Researcher: The surface this nanobody covers is a loop and a neighbouring helix on a YdhG-like domain-containing protein from a Bacteroidia bacterium.

The target sequence is: MNEKITDYIKNAPPGHREILEVLRGLILETVEGVVEEYKWRRPVFVKGSEFAYLRDASKHVALGFYKGHLLEDQKGLLEGEGIEMRHIKFHKLEDIDREQLKKWIAAASLG

The starting nanobody is: DVQLVESGGGLVQPGGSLRLSCAASESLANFNVMAWYRQGPGEQRELVAVINSKGSTAYADSVKGRFTISRDNAKNMVYLLMSNLRPEDTAVYYCNRPNVDPWGQGTQVTVSS

A model of the two together, with the target as the first chain:
């Protein structure tokens, strides 16, 4: 567990803190051999290369995927205007669909 | 419903090559991401390779450098070129859109000396 990421989560507003904890846990349980790094002022998750990040924004928590253009998104839940990066926003714990996120996290971690 | 039919499997010696084909019943231009999966004996189905409509690809670590996914939208085909095959590549191989049911019958690849 990276101490800078733990501190990042603890410093988040209470509602965001719980979301961040669930998302961090889900990433670590889904992908074997993940390295946690704190860079670009946020938690970043690495397996070979950076594949995901967490961001505590003022009104939501974001889970981002650096290779988001390779994720299947039938419901149009992923946001982002760039060529590759996509993200999804969470305002409350009930927004977290663990089954869908596990699938995206696993696919995003491919090299 | 779109039908996806896998073919090209067979028995091959270690170090050999095979090209798997996936024929779609309708235009691949309707789909962004296509994928190959495999399922070995007693194992869960695992994601092997993905390709999007712009040709960007990604691979599982176990096959990177040995397998190449490609697509030909004009022929409604997705391919998996497998080279330097190993016994652990033995599996039924499936083509699909990621996380979409149902699955086809797949094509068996057996790598044995």
């Amino acid at each position: 567990m990276n101490e800078k990421i733990t501190d990042y989560i603890k410093n988040a507003p209470p509602g965001h803190r719980e979301i961040l904890e669930v998302l961090r846990g889900l990433i670590l349980e889904t992908v074997e051999g993940v390295v946690e790094e704190y860079k670009w002022r946020r938690p970043v998750f690495v397996k070979g290369s950076e594949f995901a990040y967490l961001r505590d924004a003022s009104k939501h928590v974001a889970l981002g995927f650096y290779k988001g253009h390779l994720l299947e998104d039938q419901k149009g839940l992923l946001e982002g205007e760039g060529i590759e990066m996509r993200h999804i926003k969470f305002h409350k714990l009930e927004d977290i669909d663990r089954e869908q996120l596990k699938k995206w996290i696993a696919a995003a971690s491919l090299g | 419903d779109v039908q996806l039919v896998e073919s090209g499997g067979g028995l091959v010696q270690p170090g050999g090559s095979l090209r798997l084909s996936c024929a779609a019943s309708e235009s691949l231009a309707n789909f962004n991401v296509m994928a190959w999966y495999r399922q070995g004996p007693g194992e869960q189905r695992e994601l092997v390779a993905v390709i999007n409509s712009k040709g960007s690809t990604a691979y599982a670590d176990s096959v990177k450098g040995r397998f190449t996914i490609s697509r030909d939208n004009a022929k409604n085909m997705v391919y998996l070129l497998m080279s330097n095959l190993r016994p652990e590549d033995t599996a039924v191989y499936y083509c699909n859109r990621p996380n979409v049911d149902p699955w086809g019958q797949g094509t068996q690849v057996t790598v044995s000396s």

Numbering each chain sequentially, without an antibody scheme, what touches what?

Modeller: The structures and binding changes here are all computed predictions, not observations. The binder's V33, L47, V50 and A58 cover a hydrophobic patch made of the target's L70, A107 and L110. Its N52 hydrogen-bonds to the backbone of target H69, and its Y59 pairs backbone to backbone with target G111, which binder K64 also touches. In CDR3, R97 forms a salt bridge with target E72, P98 rests against that glutamate, and N99 meets target K103.

Researcher: Each step mutates the parent, the best design so far. What do N52D and Y59Q do in CDR2?

Modeller: The predicted effect is negative, and no reliable pose emerges. Aspartate lacks the amide donor that N52 can offer the target's H69 backbone, which may matter, but the loss of the ring at 59 could contribute too.

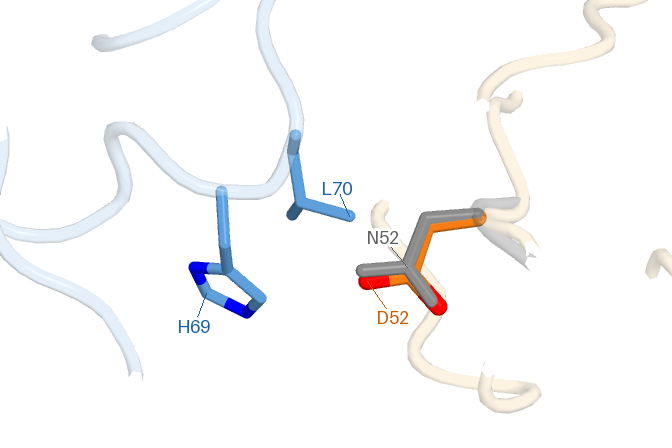
N52D is overlaid on the parent's pose near target H69 and L70, with the old side chain gray, the new one orange and target residues blue. Here and below, any dashes link polar atoms that lie close in one sampled model; only those that persist from model to model count as bonds in the text.

Researcher: And N52W, P98R and N99Y?

Modeller: Predicted affinity is lower, again without a dependable pose. Larger side chains replace those facing the target's H69, E72 and K103, so crowding is plausible.

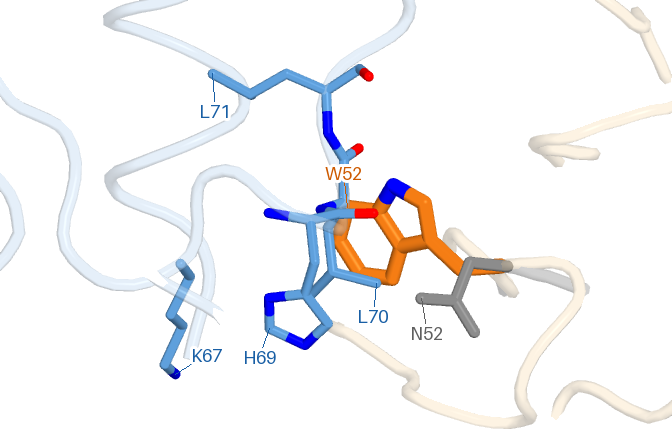
N52W is overlaid on the parent's pose beside target K67, H69, L70 and L71.

Researcher: What about T57Y in CDR2, with N99G and V100W in CDR3?

Modeller: This comes out ahead in the prediction and becomes the parent. The contacts don't explain why: binder positions 57 and 100 still only graze the target's L70 and Q74, respectively, and G99 loosens the contact with target K103.

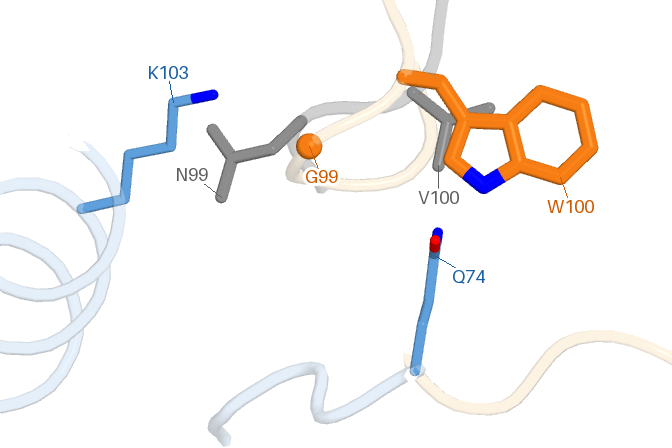
N99G and V100W are shown with target Q74 and K103.

Researcher: From that parent, V50F and Y57M?

Modeller: Predicted affinity is much lower, and the binder cannot be placed confidently. The parent's V50 nestles against the target's L70 and L110, where a phenyl ring may fit poorly. Y57 has little contact to lose.

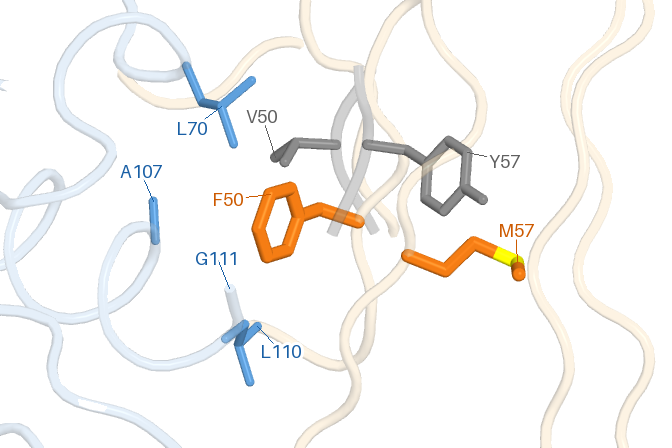
V50F and Y57M are shown with target L70, A107, L110 and G111.

Researcher: How do K54Q, Y57T and P98R fare?

Modeller: They fall far behind in the prediction, with no trustworthy pose. In the parent, K54 has no stable contact, while Y57 and P98 only skim the target. Both variants carrying R98 lose their pose, so its length or charge may be unwelcome, though it never appears alone.

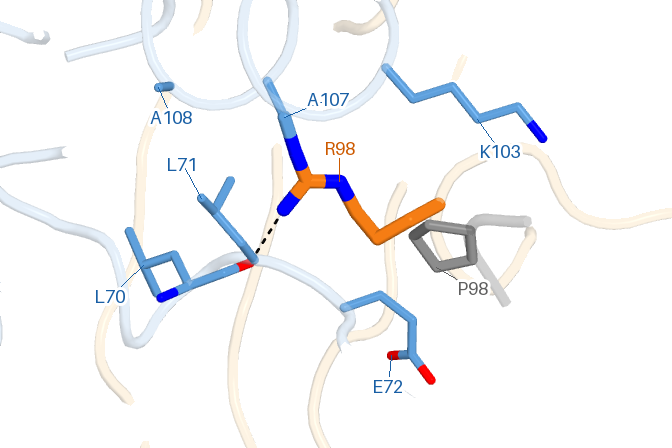
P98R is shown among target L70, L71, E72, K103 and A107.

Researcher: Take V33R in CDR1, together with V50M.

Modeller: The predicted effect is strongly negative, and the pose is uncertain. The parent's V33 lies against target E72, and its V50 against the target leucines. Arginine could in principle pair with the glutamate, but longer side chains may not fit where these compact valines sit.

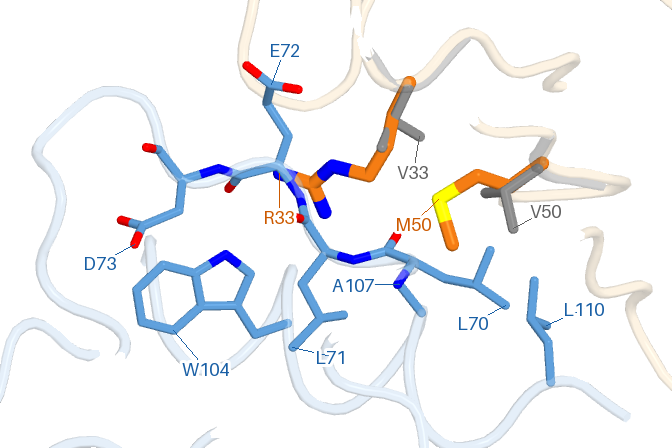
V33R and V50M are overlaid on the parent's pose near target L70, E72, A107 and L110.

Researcher: What happens with N32Y, S56A and Y57F?

Modeller: Predicted affinity is essentially unchanged, so the parent stays. Where N32 only brushes the target's H69, Y32 packs against it and hydrogen-bonds to its backbone. Binder positions 56 and 57 remain peripheral. Added contacts need not bring a net gain.

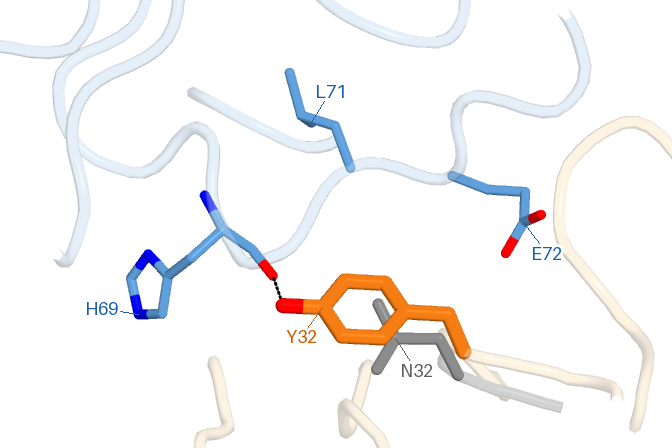
N32Y is shown with target H69, L71 and E72.

Researcher: And V50L, S56G and Y59T?

Modeller: That variant comes out far behind in the prediction and has no convincing pose. Leucine keeps position 50 hydrophobic, but its shape may match the target's L70 and L110 less well. Losing the ring at 59, beside target G111, is another candidate.

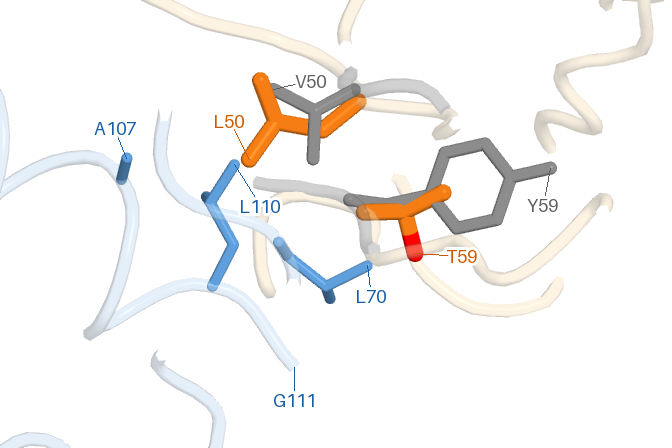
V50L and Y59T are shown with target L70, A107, L110 and G111.

Researcher: What do A58G and P98Q do?

Modeller: Predicted affinity is much higher, and this becomes the parent. Where P98 hardly reaches the target, Q98 hydrogen-bonds to the backbone of its L70 and E72 and packs against its L71, E72 and A107. A glutamine amide can both donate and accept hydrogen bonds, which suits exposed loop backbone.

G58 gives up alanine's packing on target L110, and binder N52 eases off target L70. Meanwhile the binder's V33, L47 and W100 gain contact with the target's L71, A106 and Q100, respectively. Q98 looks the likelier cause, but the smaller glycine may help the binder settle.

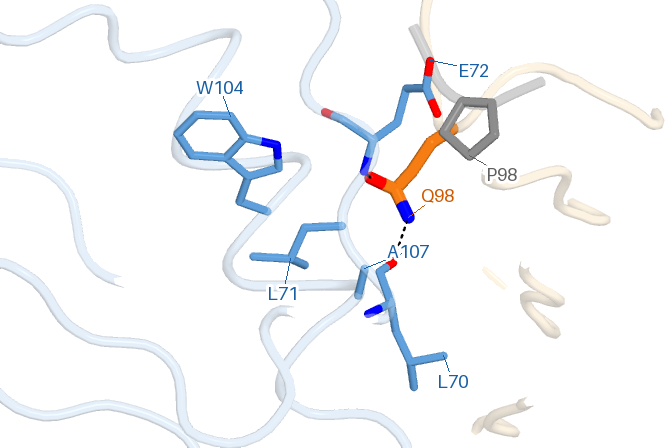
P98Q is shown with target L70, L71, E72, W104 and A107.

Researcher: Building on that, N52T and Q98H?

Modeller: The predicted effect is large and negative. T52 touches target L70 but loses the bond to the H69 backbone. H98 keeps only packing on target E72, and binder V33 comes away from target L70 and L71. The loss of backbone hydrogen bonds at both positions probably loosens the hold on the loop.

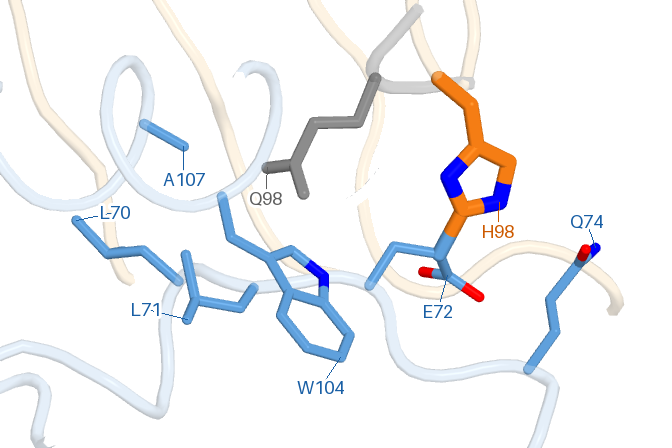
Q98H is shown with target L70, L71, E72 and A107.

Researcher: How about N32D and Y59F?

Modeller: They come out level in the prediction, and the parent is kept. D32 turns a glancing contact into a hydrogen bond with target E72, made through backbone. F59 preserves the pairing with target G111, so the tyrosine hydroxyl seems dispensable.

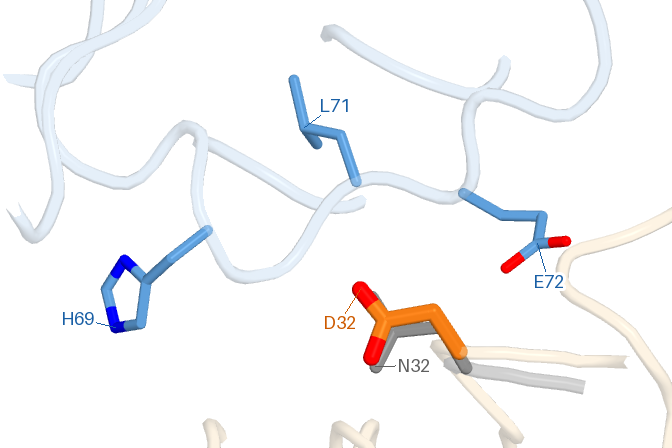
N32D is shown with target H69, L71 and E72.

Researcher: And Y57T, Q98G and W100V?

Modeller: Predicted affinity is lower. T57 stays marginal, G98 loses glutamine's bonds to the target loop, and V100 loses tryptophan's packing on the target's Q100 and K103. Binder V33 also drops its backbone bond to target E72. New links, from binder D61 to target K47 and binder G99 to target K103, apparently fail to compensate.

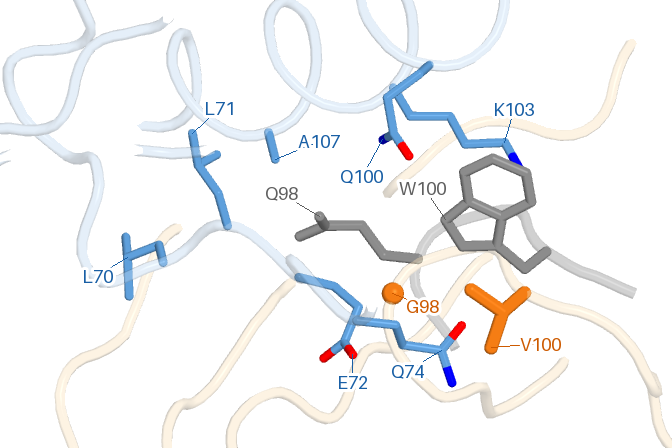
Q98G and W100V are shown with target L70, E72, Q74, Q100 and K103.

Researcher: What of Y59K with R97A?

Modeller: The predicted effect is sharply negative, with no reliable placement. Alanine cannot make R97's salt bridge to target E72, and lysine replaces the ring beside target G111. Either could be responsible.

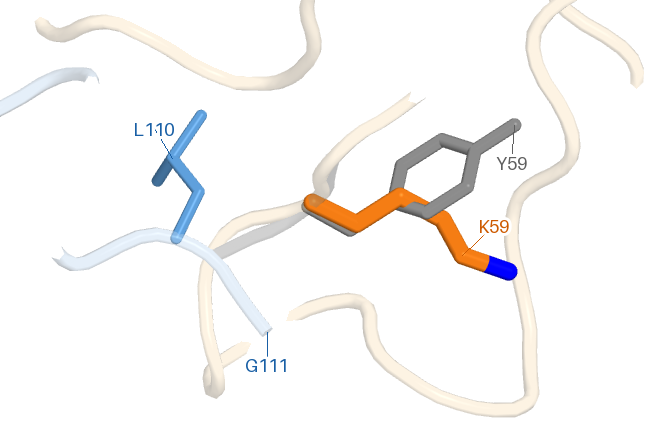
Y59K is shown with target L110 and G111.

Researcher: N52M and Y59S?

Modeller: They land far behind in the prediction, also without a credible pose. Methionine cannot reproduce N52's hydrogen bond to target H69. Serine could still pair with target G111 through its backbone, but the ring may help hold that backbone in position.

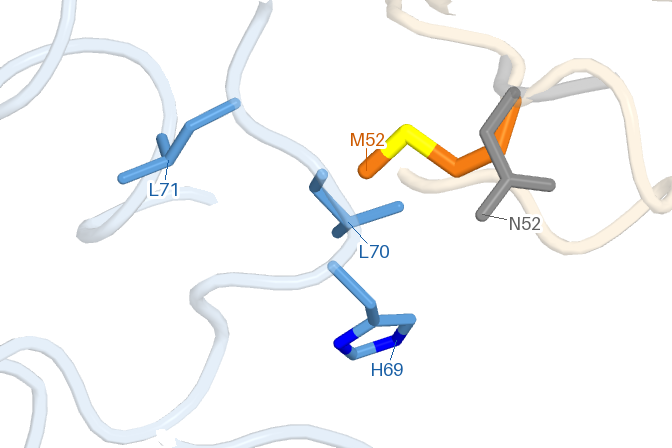
N52M is overlaid on the parent's pose beside target H69, L70 and L71.

Researcher: What follows from V50S and G58R?

Modeller: Predicted affinity is far lower, and no pose is dependable. Serine removes hydrophobic cover from the target's L70 and L110, while arginine brings bulk and charge to the same patch.

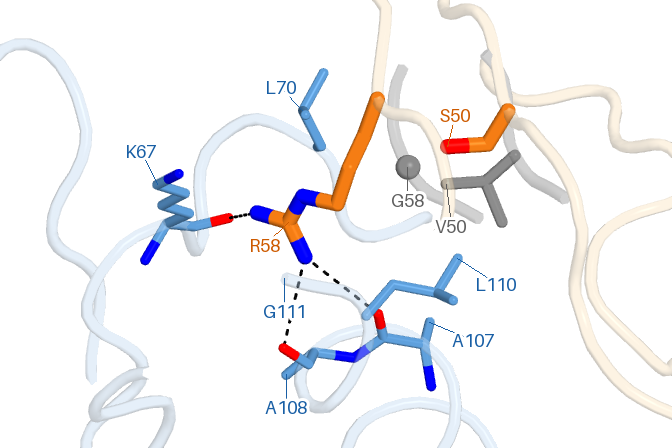
V50S and G58R are shown with target K67, L70, A107 and L110.

Researcher: And Y57T with R97N?

Modeller: The predicted effect is strongly negative. N97 hydrogen-bonds to the target's E72 and Q74, but the salt bridge is gone, and binder Q98 loses touch with target A107. T57 remains at the rim, so the likely lesson is that neutral bonds do not replace the charge pair.

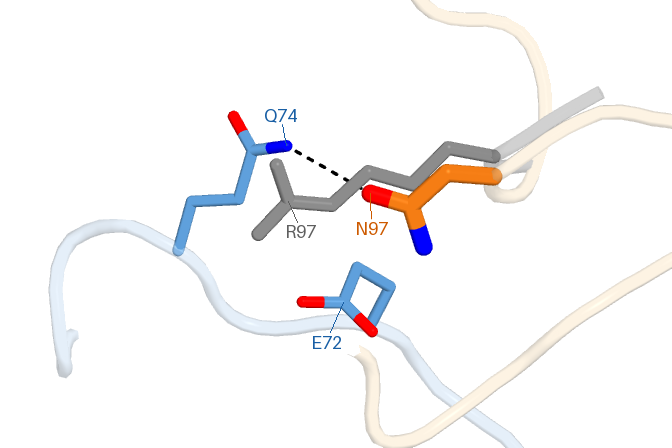
R97N is shown with target E72 and Q74.

Researcher: How do V33T, G99H and W100E compare?

Modeller: They come out far behind in the prediction, even though E100 forms a salt bridge with target K103 and H99 makes a backbone bond to it. T33 keeps its backbone bond to target E72 but loses valine's packing along L70, L71 and E72. The tryptophan's packing goes too, as does binder Q98's contact with target A107. Exposed polar contacts seem a poor trade for that packing.

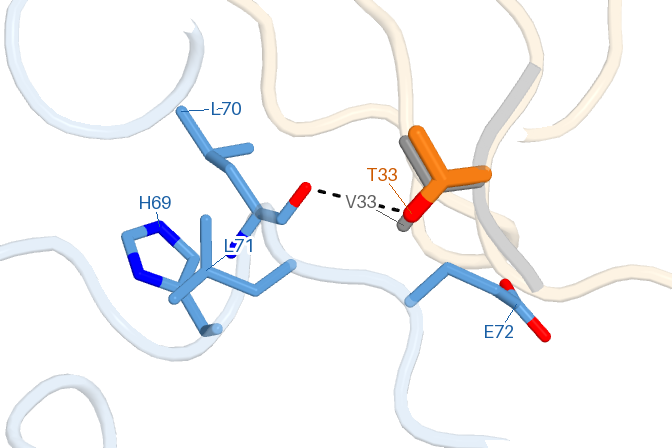
V33T is shown with target H69, L70, L71 and E72.

Researcher: What about G58S and R97Y?

Modeller: Predicted affinity is much lower, with the pose unresolved. Tyrosine cannot supply the charge pair with target E72, and serine adds a polar group near the target's leucines.

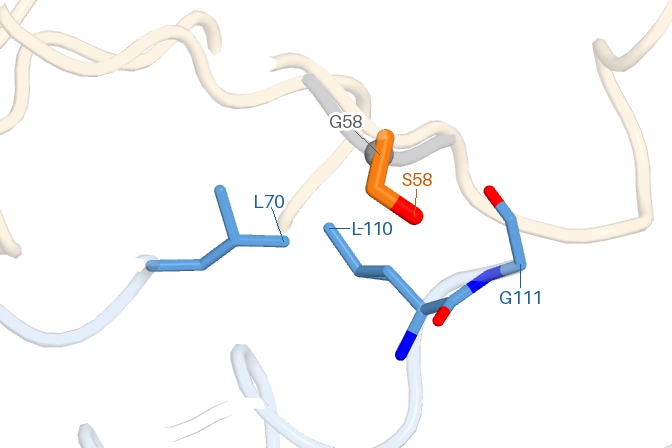
G58S is overlaid on the parent's pose near target L70, L110 and G111.

Researcher: And G58M with Y59I?

Modeller: The predicted effect is heavily negative. M58 packs against the target's K67, L70 and L110, but I59 loses the backbone bond to target G111. The binder's L47 and K64 also lose their contacts with target A106 and G111, respectively. Bulk at 58 may prop this edge open, or isoleucine may disturb it.

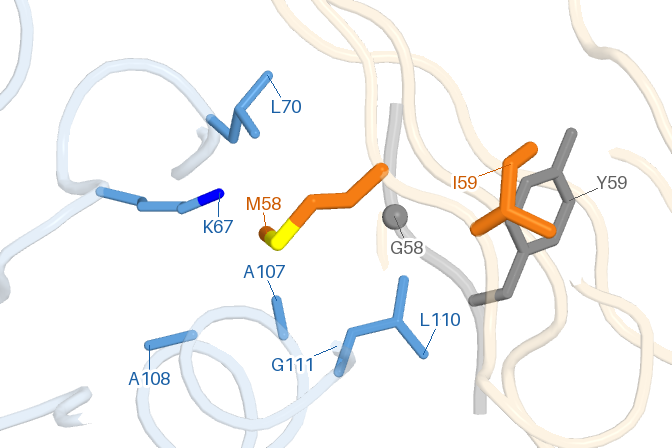
G58M and Y59I are shown with target K67, L70, L110 and G111.

Researcher: Which design is best overall?

Modeller: The one carrying T57Y, A58G, P98Q, N99G and V100W. Its predicted affinity is much higher than the start's, and its modelled interface is moderately confident.

Its sequence is: DVQLVESGGGLVQPGGSLRLSCAASESLANFNVMAWYRQGPGEQRELVAVINSKGSYGYADSVKGRFTISRDNAKNMVYLLMSNLRPEDTAVYYCNRQGWDPWGQGTQVTVSS

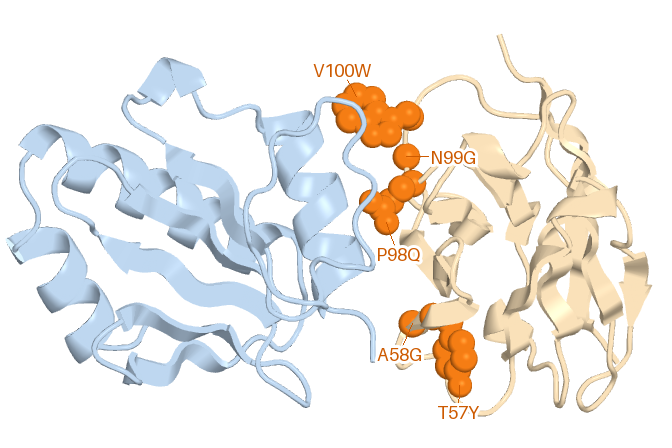
The whole final complex has the target pale blue, the binder pale orange and the side chains that differ from the start as orange spheres.

Researcher: So what does this target want from a binder?

Modeller: The predictions favor gripping its loop with an amide at binder position 52 for the H69 backbone, glutamine at 98 for the L70 and E72 backbone, and arginine at 97 for the E72 charge. They favor hydrophobic cover from the binder's V33, L47 and V50 over the target's L70, L71, A107 and L110, and tryptophan at 100 against the target's Q100 and K103. Beside target G111, they favor a tiny residue at binder position 58 and an aromatic one at 59, while 32, 56 and 57 look more tolerant.

Since the mutations come in groups, each preference is an inference. The changes to avoid appear to be resizing V50, adding bulk at 58, removing the charge at 97, and trading close packing or backbone hydrogen bonds for exposed polar contacts.